The binder covers a mostly greasy patch of its target, a DUF4911 domain-containing protein from Candidatus Avacidaminococcus intestinavium. A helix offers Val52, Ala53, Leu56 and Leu57, then Asn60 and Asn61. Beside it lie the N-terminal loop (Met1 to Ser4) and a stretch from Leu62 to Glu70, whose acidic residues include Glu67 and Glu70. Every verdict on binding here, like every structure, comes from computation and not from a laboratory measurement.

The target's sequence: MINSSGIVYAKVQKAEIADVTRIMEGYEHLALVSTINASDGIIKLLGTPDTVADVLLILNNLPFAVEILENFREGE

The binder is a nanobody, numbered sequentially along the chain shown. In the starting model, CDR1 and CDR2 sit over the end of the helix and the segment after it, while CDR3 reaches the N-terminal loop, Pro49 and the helix face. This design is the first incumbent.

The starting binder's sequence: QVQLQESGGGLVQAGGSLRLSCAASGTLLNVVQEGWYRQAPGKERELVASINPYGKTNYADSVKGRFTISRDNAKNTVYLQMNSLKPEDTAVYYCAVLIILDPELGEYEQYWGQGTQVTVSS

Here is the predicted structure of the unmutated complex.
Amino acid sequence: MINSSGIVYAKVQKAEIADVTRIMEGYEHLALVSTINASDGIIKLLGTPDTVADVLLILNNLPFAVEILENFREGE
Amino acid sequence: QVQLQESGGGLVQAGGSLRLSCAASGTLLNVVQEGWYRQAPGKERELVASINPYGKTNYADSVKGRFTISRDNAKNTVYLQMNSLKPEDTAVYYCAVLIILDPELGEYEQYWGQGTQVTVSS
Repeated sequence: MINSSGIVYAKVQKAEIADVTRIMEGYEHLALVSTINASDGIIKLLGTPDTVADVLLILNNLPFAVEILENFREGE
Repeated sequence: QVQLQESGGGLVQAGGSLRLSCAASGTLLNVVQEGWYRQAPGKERELVASINPYGKTNYADSVKGRFTISRDNAKNTVYLQMNSLKPEDTAVYYCAVLIILDPELGEYEQYWGQGTQVTVSS
């Protein structure tokens, strides 16, 4: 499935949510991080079409495992 | 188009080892992450190990110290060395690759293999 929305959903361990948020806030204007489900470690990174590539590269260079959720649907 | 084929699964006794391979064919441009996932009966698929294009690796806590992901760039193949296997490692193991299709339009896609069964008996 091709994703093109500028939005990235990811799963991390619950303890790592704050680290993702802090790290992404250190990059000016790439994405807004919000927590979808804290107990399951699900977060939303709201970028734009032209920042998503950088968001993905940063996420996949973090010092902990990050799972990209390609088929996630929020607000059910 | 990217196609992934896993191999190396099988039946092994607890404490044993297996090495999974994921051979990629097709165009591998703008790869962001390659990873191994597993799905046990009745459980959600979970990320087990990942490697990025710079060689940085990450692991699920349940496999740290026992599993090692590595990449052979010349063969376009990613490996998962699984040591000290436990019955709870029993699952179908999938490889996946995350590719940026168009960085200006924010287009990306994850490609999956068909999976290889790993069964660890006590």

Q: The first design carries the mutation glutamate 104 to leucine, in CDR3. In the incumbent, Glu104 only grazes the target's Pro49 and Asp50. What does an oily side chain do here?

A: It is far inferior by the score, so the incumbent stays. The model finds no reliable placement for Leu104. Such slight contacts at the old residue do not explain so large a drop.

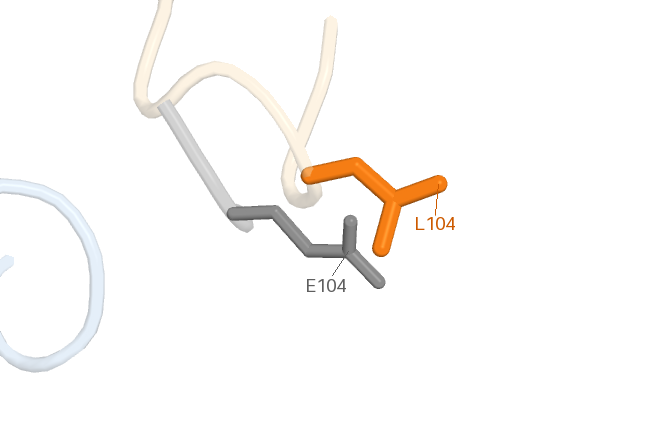
Glutamate 104 to leucine, laid onto the earlier design's pose, with the old side chain gray and the new one orange; no target residue is close enough to be drawn in blue. Dashes in these pictures mark polar contacts in a single prediction; the text follows the consensus of the predictions, so the two can differ.

Q: Next comes asparagine 58 to serine, in CDR2. Asn58 uses its side chain to hydrogen-bond the backbone of the target's Leu62 and Phe64, and lies against Phe64 and Ala65. Can a shorter polar residue stand in?

A: By the score this design is inferior, and Asn58 is kept. Ser58 touches only Ala65, although the binder's Lys56 gains a hydrogen bond to the backbone of Asn61. Serine is probably too short to replace what the longer amide side chain does.

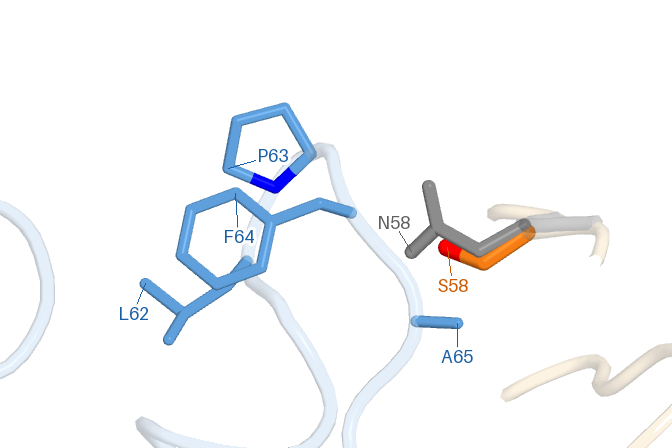
Asparagine 58 to serine, with the target's Leu62, Pro63, Phe64 and Ala65.

Q: In CDR1, valine 32 to alanine trims a side chain that nestles against the target's Leu56, Leu57 and Asn60. How much does that matter?

A: A great deal: the design is far inferior by the score, and the incumbent is unchanged. No dependable interface is modelled for Ala32. A likely reason is the smaller hydrophobic surface left to meet the two leucines.

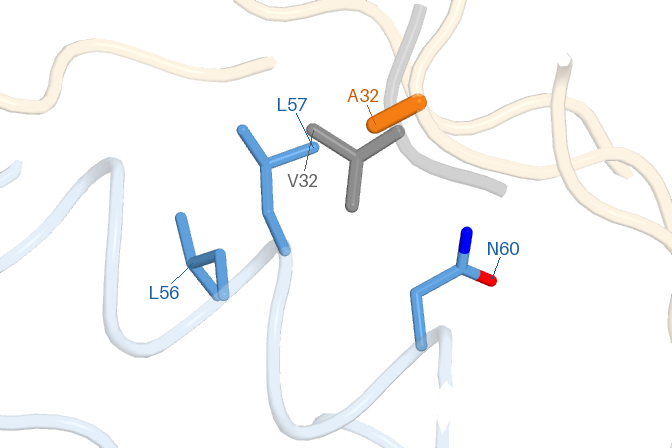
Valine 32 to alanine, with the target's Leu56, Leu57 and Asn60.

Q: Glycine 106 to glutamine puts a long polar side chain in CDR3, where Gly106 pairs backbone to backbone with the target's Pro49. Is there a use for it?

A: None that the score can see; the design is far inferior, and Gly106 remains. The model does not settle on a trustworthy arrangement. Glycine has no side chain, so the added bulk may be poorly tolerated so close to the target.

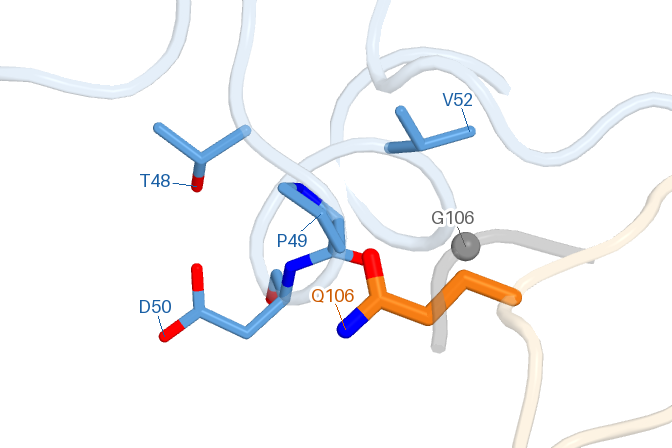
Glycine 106 to glutamine, laid onto the earlier design's pose, with the target's Thr48, Pro49, Asp50 and Val52.

Q: Lysine 56 to tyrosine swaps a charged CDR2 side chain for an aromatic one. Lys56 lies along the target's Asn61, Leu62 and Pro63. Does an aromatic ring suit this edge?

A: The score calls it inferior, and Lys56 stays. Tyr56 just reaches Asn61. Elsewhere the binder's Tyr108 gains two hydrogen bonds, one from its backbone to Asn3 and one from its side chain to the backbone of Ile7, but they do not make up the difference. The lost contact with Leu62 and Pro63 is a plausible cause.

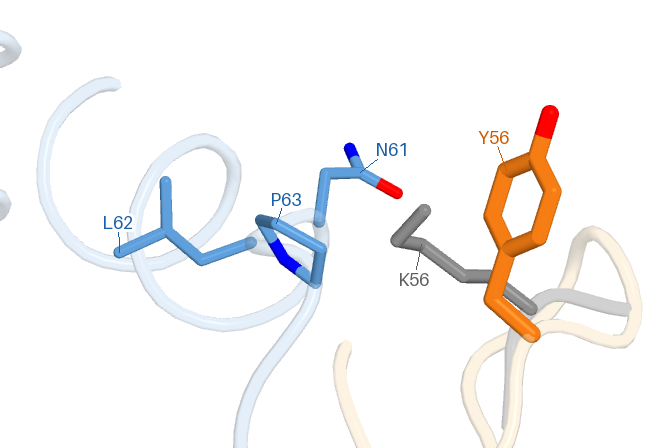
Lysine 56 to tyrosine, with the target's Asn61, Leu62 and Pro63.

Q: Tyrosine 108 to glutamate changes the centre of CDR3. Tyr108 shares a backbone-to-backbone hydrogen bond with the target's Asn3 and rests on Asn3, Val52 and Leu56. What happens when the ring gives way to a negative charge?

A: The result is far inferior by the score, and the incumbent holds. The predicted interface is no longer reliable. A charged group is probably a poor match for the hydrophobic Val52 and Leu56.

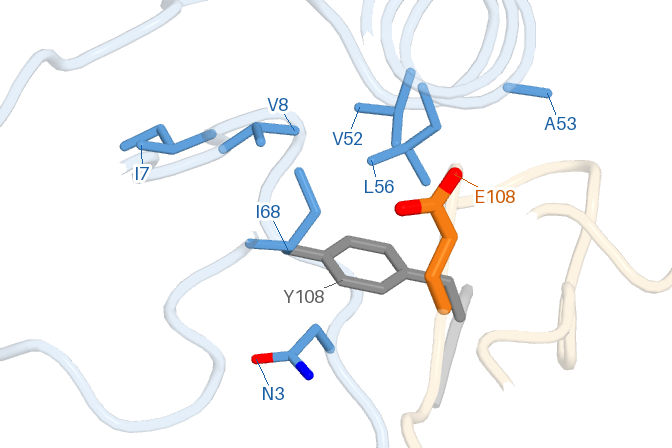
Tyrosine 108 to glutamate, laid onto the earlier design's pose, with the target's Asn3, Ile7, Val8, Val52, Ala53, Leu56 and Ile68.

Q: The same residue, with the same contacts to Asn3, Val52 and Leu56, now receives tyrosine 108 to threonine. Is a small, uncharged side chain enough?

A: No, this design too is far inferior by the score, and Tyr108 is retained. Again there is no firm model of the complex. Removing the charge does not rescue the position, which suggests that threonine is too small to cover what the ring covers.

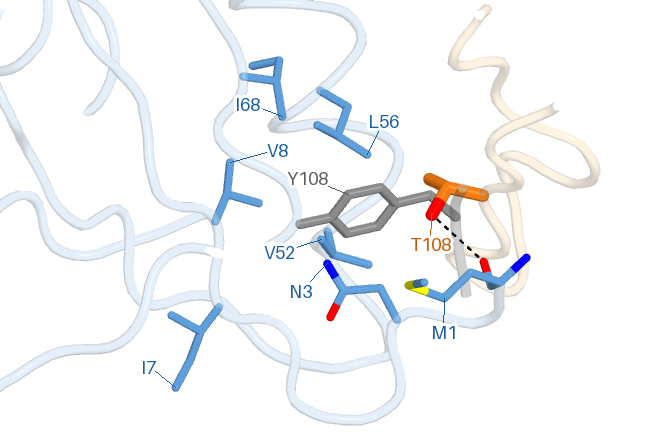
Tyrosine 108 to threonine, with the target's Met1, Asn3, Ile7, Val8, Val52, Leu56 and Ile68.

Q: Asparagine 52 to threonine alters CDR2 where Asn52 hydrogen-bonds both the backbone of the target's Asn60 and Asn61. Will threonine, also polar, serve?

A: Threonine leaves the design far inferior by the score, so Asn52 stays. The computed pose loses its credibility. Threonine lacks the amide group, and that is probably what answers the target's two asparagines.

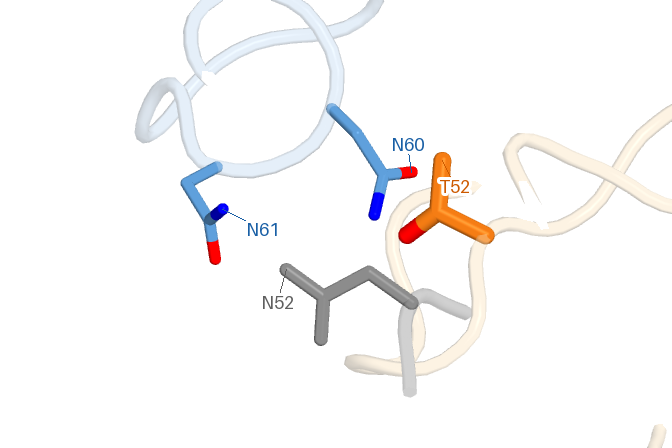
Asparagine 52 to threonine, with the target's Asn60 and Asn61.

Q: Back in CDR3, glycine 106 to alanine adds a single methyl group beside the backbone pairing with the target's Pro49. Is so small an addition accepted?

A: Even this is far inferior by the score, and the incumbent is kept. The model gives no arrangement worth trusting. Since glutamine fares the same way, the position may need glycine's lack of a side chain.

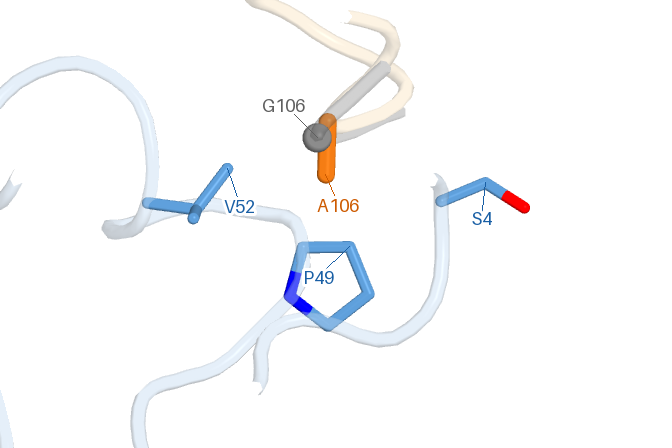
Glycine 106 to alanine, with the target's Ser4, Pro49 and Val52.

Q: Glycine 106 to serine offers a small polar group at that same backbone contact with Pro49. Does polarity change the answer?

A: It does not: the design is far inferior by the score, and Gly106 remains. Once more the interface cannot be modelled with confidence. Serine is small too, so the likely problem is still having any side chain.

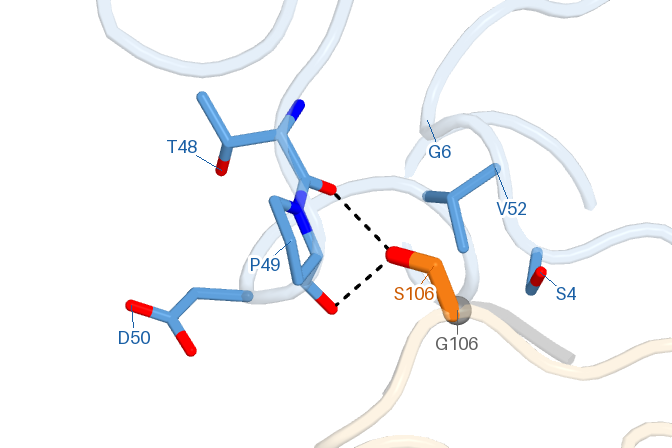
Glycine 106 to serine, with the target's Ser4, Gly6, Thr48, Pro49, Asp50 and Val52.

Q: Glutamate 109 to arginine reverses a charge late in CDR3. Glu109 hydrogen-bonds the backbone of the target's Met1 and lies against that residue. What does the reversal bring?

A: This design is superior by the score and becomes the new incumbent, carrying Arg109. The modelled contacts are light, just brushing Met1 and Glu70. A positive charge near the acidic Glu70 is a reasonable explanation, though such slight contact leaves it tentative.

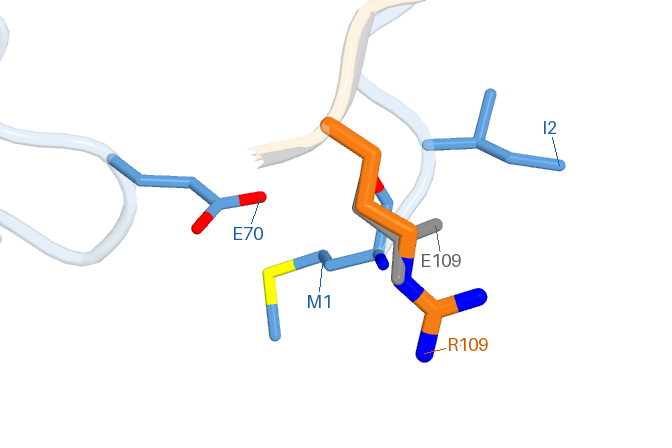
Glutamate 109 to arginine, with the target's Met1, Ile2 and Glu70.

Q: With Arg109 in place, glycine 106 to alanine is tried on the new incumbent. Gly106 still pairs with the backbone of the target's Pro49. Does the changed neighbourhood make room for a methyl group?

A: The design is far inferior by the score, and the incumbent with Arg109 stands. The docked model is again unreliable, which fits a position that has little tolerance for added bulk.

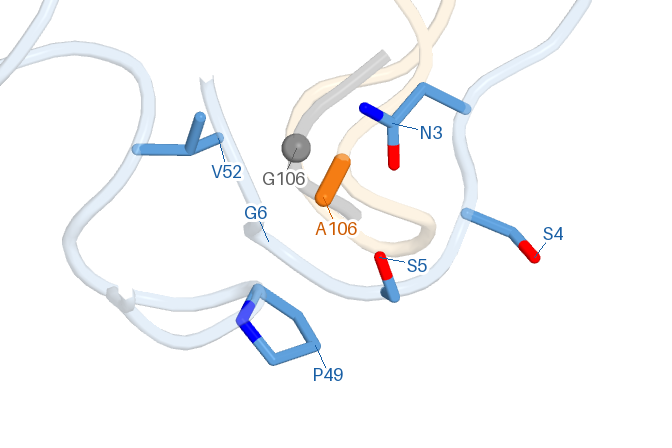
Glycine 106 to alanine beside Arg109, with the target's Asn3, Ser4, Ser5, Gly6, Pro49 and Val52.

Q: And glycine 106 to serine on this incumbent, at the same backbone pairing with Pro49?

A: Far inferior by the score, as it is without Arg109; nothing is carried forward. No convincing pose emerges. The new charge at 109 does not appear to ease the demand for glycine.

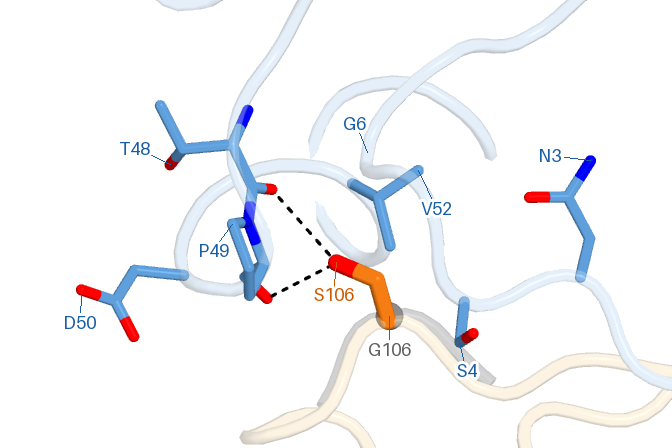
Glycine 106 to serine beside Arg109, with the target's Asn3, Ser4, Gly6, Thr48, Pro49, Asp50 and Val52.

Q: Glycine 106 to asparagine brings an amide side chain to the spot facing Pro49. Could it do what the smaller residues do not?

A: By the score it is far inferior, and Gly106 is kept. The model remains undecided about how the partners meet. The side chain's size and polarity seem to matter less than its presence.

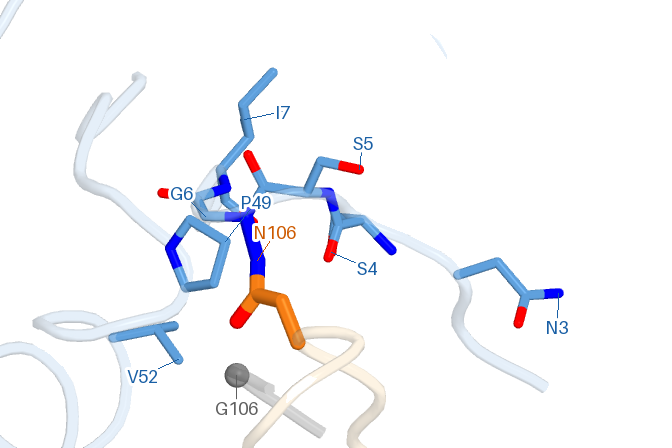
Glycine 106 to asparagine, with the target's Asn3, Ser4, Ser5, Gly6, Ile7, Pro49 and Val52.

Q: Tyrosine 108 to leucine keeps a hydrophobic residue in CDR3 but drops the ring. In this incumbent, Tyr108 rests on the target's Asn3, Val52, Leu56 and Ile68. Is greasiness alone sufficient?

A: The design is far inferior by the score, and Tyr108 stays. Its interface is not predicted with any certainty. Leucine is hydrophobic but smaller and not aromatic, so the ring itself probably matters.

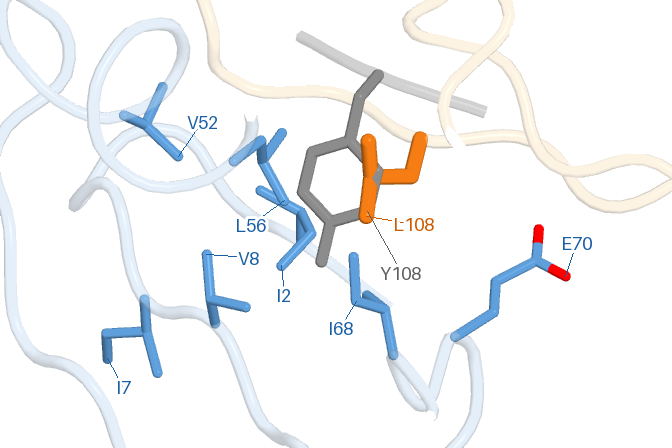
Tyrosine 108 to leucine, with the target's Ile2, Ile7, Val8, Val52, Leu56, Ile68 and Glu70.

Q: Lysine 56 to histidine returns to CDR2, where Lys56 now lies against the target's Asn61 and Leu62. Does a smaller ring do the job?

A: It ranks far inferior by the score, and lysine is retained. Yet His56 keeps both contacts and even adds a side-chain hydrogen bond to the backbone of Leu62. The contacts therefore do not explain this result.

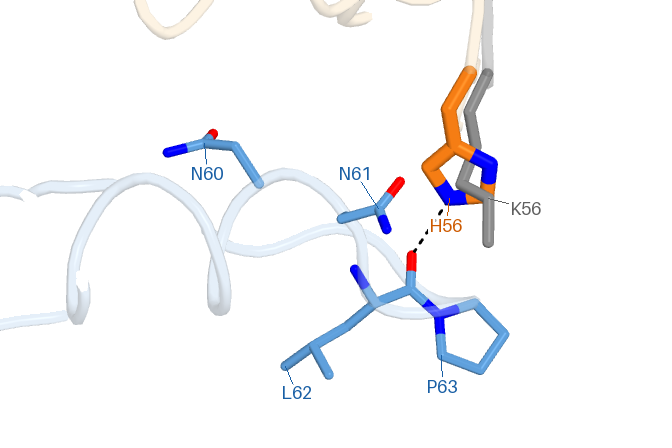
Lysine 56 to histidine, with the target's Asn60, Asn61, Leu62 and Pro63.

Q: Leucine 105 to aspartate places a charge in CDR3 where Leu105 lightly meets the target's Asn3, Ser4 and Pro49. Is this fringe open to change?

A: The score puts the design as inferior, though not drastically, and Leu105 stays. Asp105 comes near Pro49 alone. Trading a hydrophobic side chain for a charged one beside proline is a possible reason.

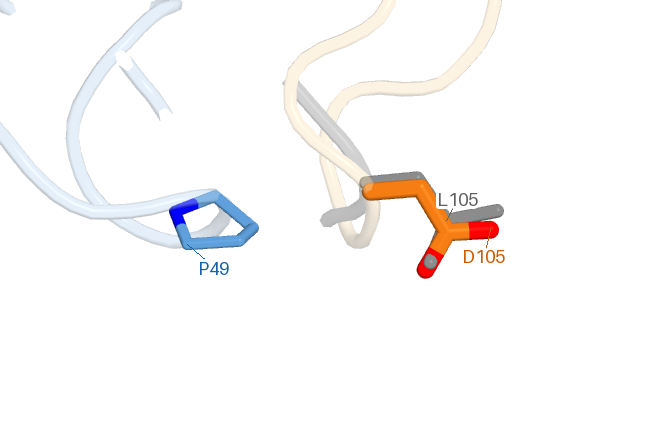
Leucine 105 to aspartate, with the target's Pro49.

Q: Tyrosine 108 to isoleucine tries a branched hydrophobic side chain against Asn3, Val52, Leu56 and Ile68. Does its shape do better than leucine's?

A: It is far inferior by the score, and the incumbent is unmoved. The model offers no sound pose here either. Like leucine, isoleucine lacks the broad ring that the position seems to need.

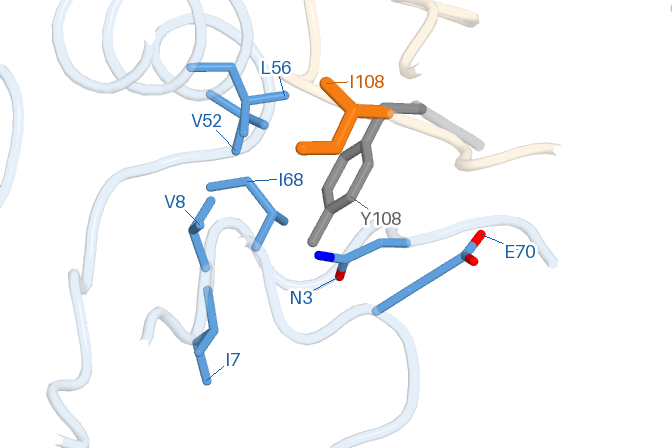
Tyrosine 108 to isoleucine, laid onto the earlier design's pose, with the target's Asn3, Ile7, Val8, Val52, Leu56, Ile68 and Glu70.

Q: Tyrosine 108 to tryptophan replaces one aromatic residue with a larger one, over the same Asn3, Val52, Leu56 and Ile68. What does the extra size do?

A: It makes the design superior by the score, and Trp108 joins Arg109 in the new incumbent. Trp108 keeps all four contacts, adds Glu70, and hydrogen-bonds Asn3 through its backbone. Nearby, the binder's Leu47 gains a backbone hydrogen bond to Glu67, and Leu98 reaches Leu56. The larger aromatic surface probably covers the hydrophobic patch better.

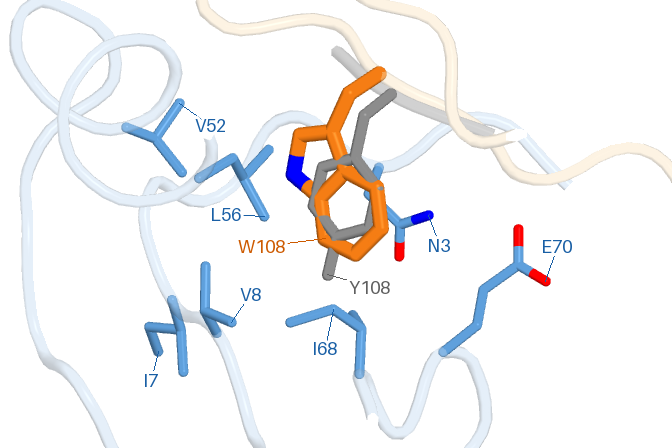
Tyrosine 108 to tryptophan, with the target's Asn3, Ile7, Val8, Val52, Leu56, Ile68 and Glu70.

The last incumbent is the best overall. It differs from the start by glutamate 109 to arginine and tyrosine 108 to tryptophan, is far superior to it by the score, and has a confidently predicted interface.

The final binder's sequence: QVQLQESGGGLVQAGGSLRLSCAASGTLLNVVQEGWYRQAPGKERELVASINPYGKTNYADSVKGRFTISRDNAKNTVYLQMNSLKPEDTAVYYCAVLIILDPELGEWRQYWGQGTQVTVSS

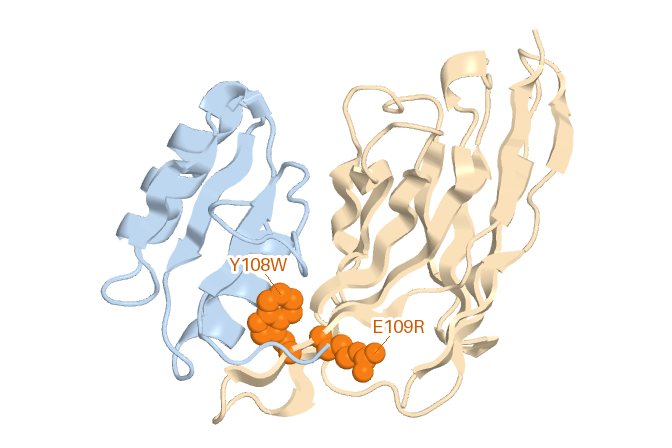
The whole final complex, target pale blue and binder pale orange, with the side chains that differ from the start, Arg109 and Trp108, as orange spheres.

What does this target want from a binder? The predictions favor a large aromatic residue at 108, set over Val52, Leu56 and Ile68: tryptophan ranks above tyrosine, while glutamate, threonine, leucine and isoleucine all fall far behind. They favor glycine at 106, beside Pro49, since alanine, serine, asparagine and glutamine all do badly there. Valine at 32 suits the leucines of the helix better than alanine does. Asparagines at 52 and 58 suit the polar and backbone groups from Asn60 to Phe64, and the shorter threonine and serine are poor substitutes.

Other lessons are looser. Arginine at 109 ranks above glutamate, perhaps because of the acidic Glu70. Lysine at 56 outranks tyrosine and histidine, and leucine at 105 outranks aspartate. Glutamate at 104 is best left alone, for reasons the contacts do not show. Above all, the predictions advise against charge or lost bulk at 108, and against any side chain at 106.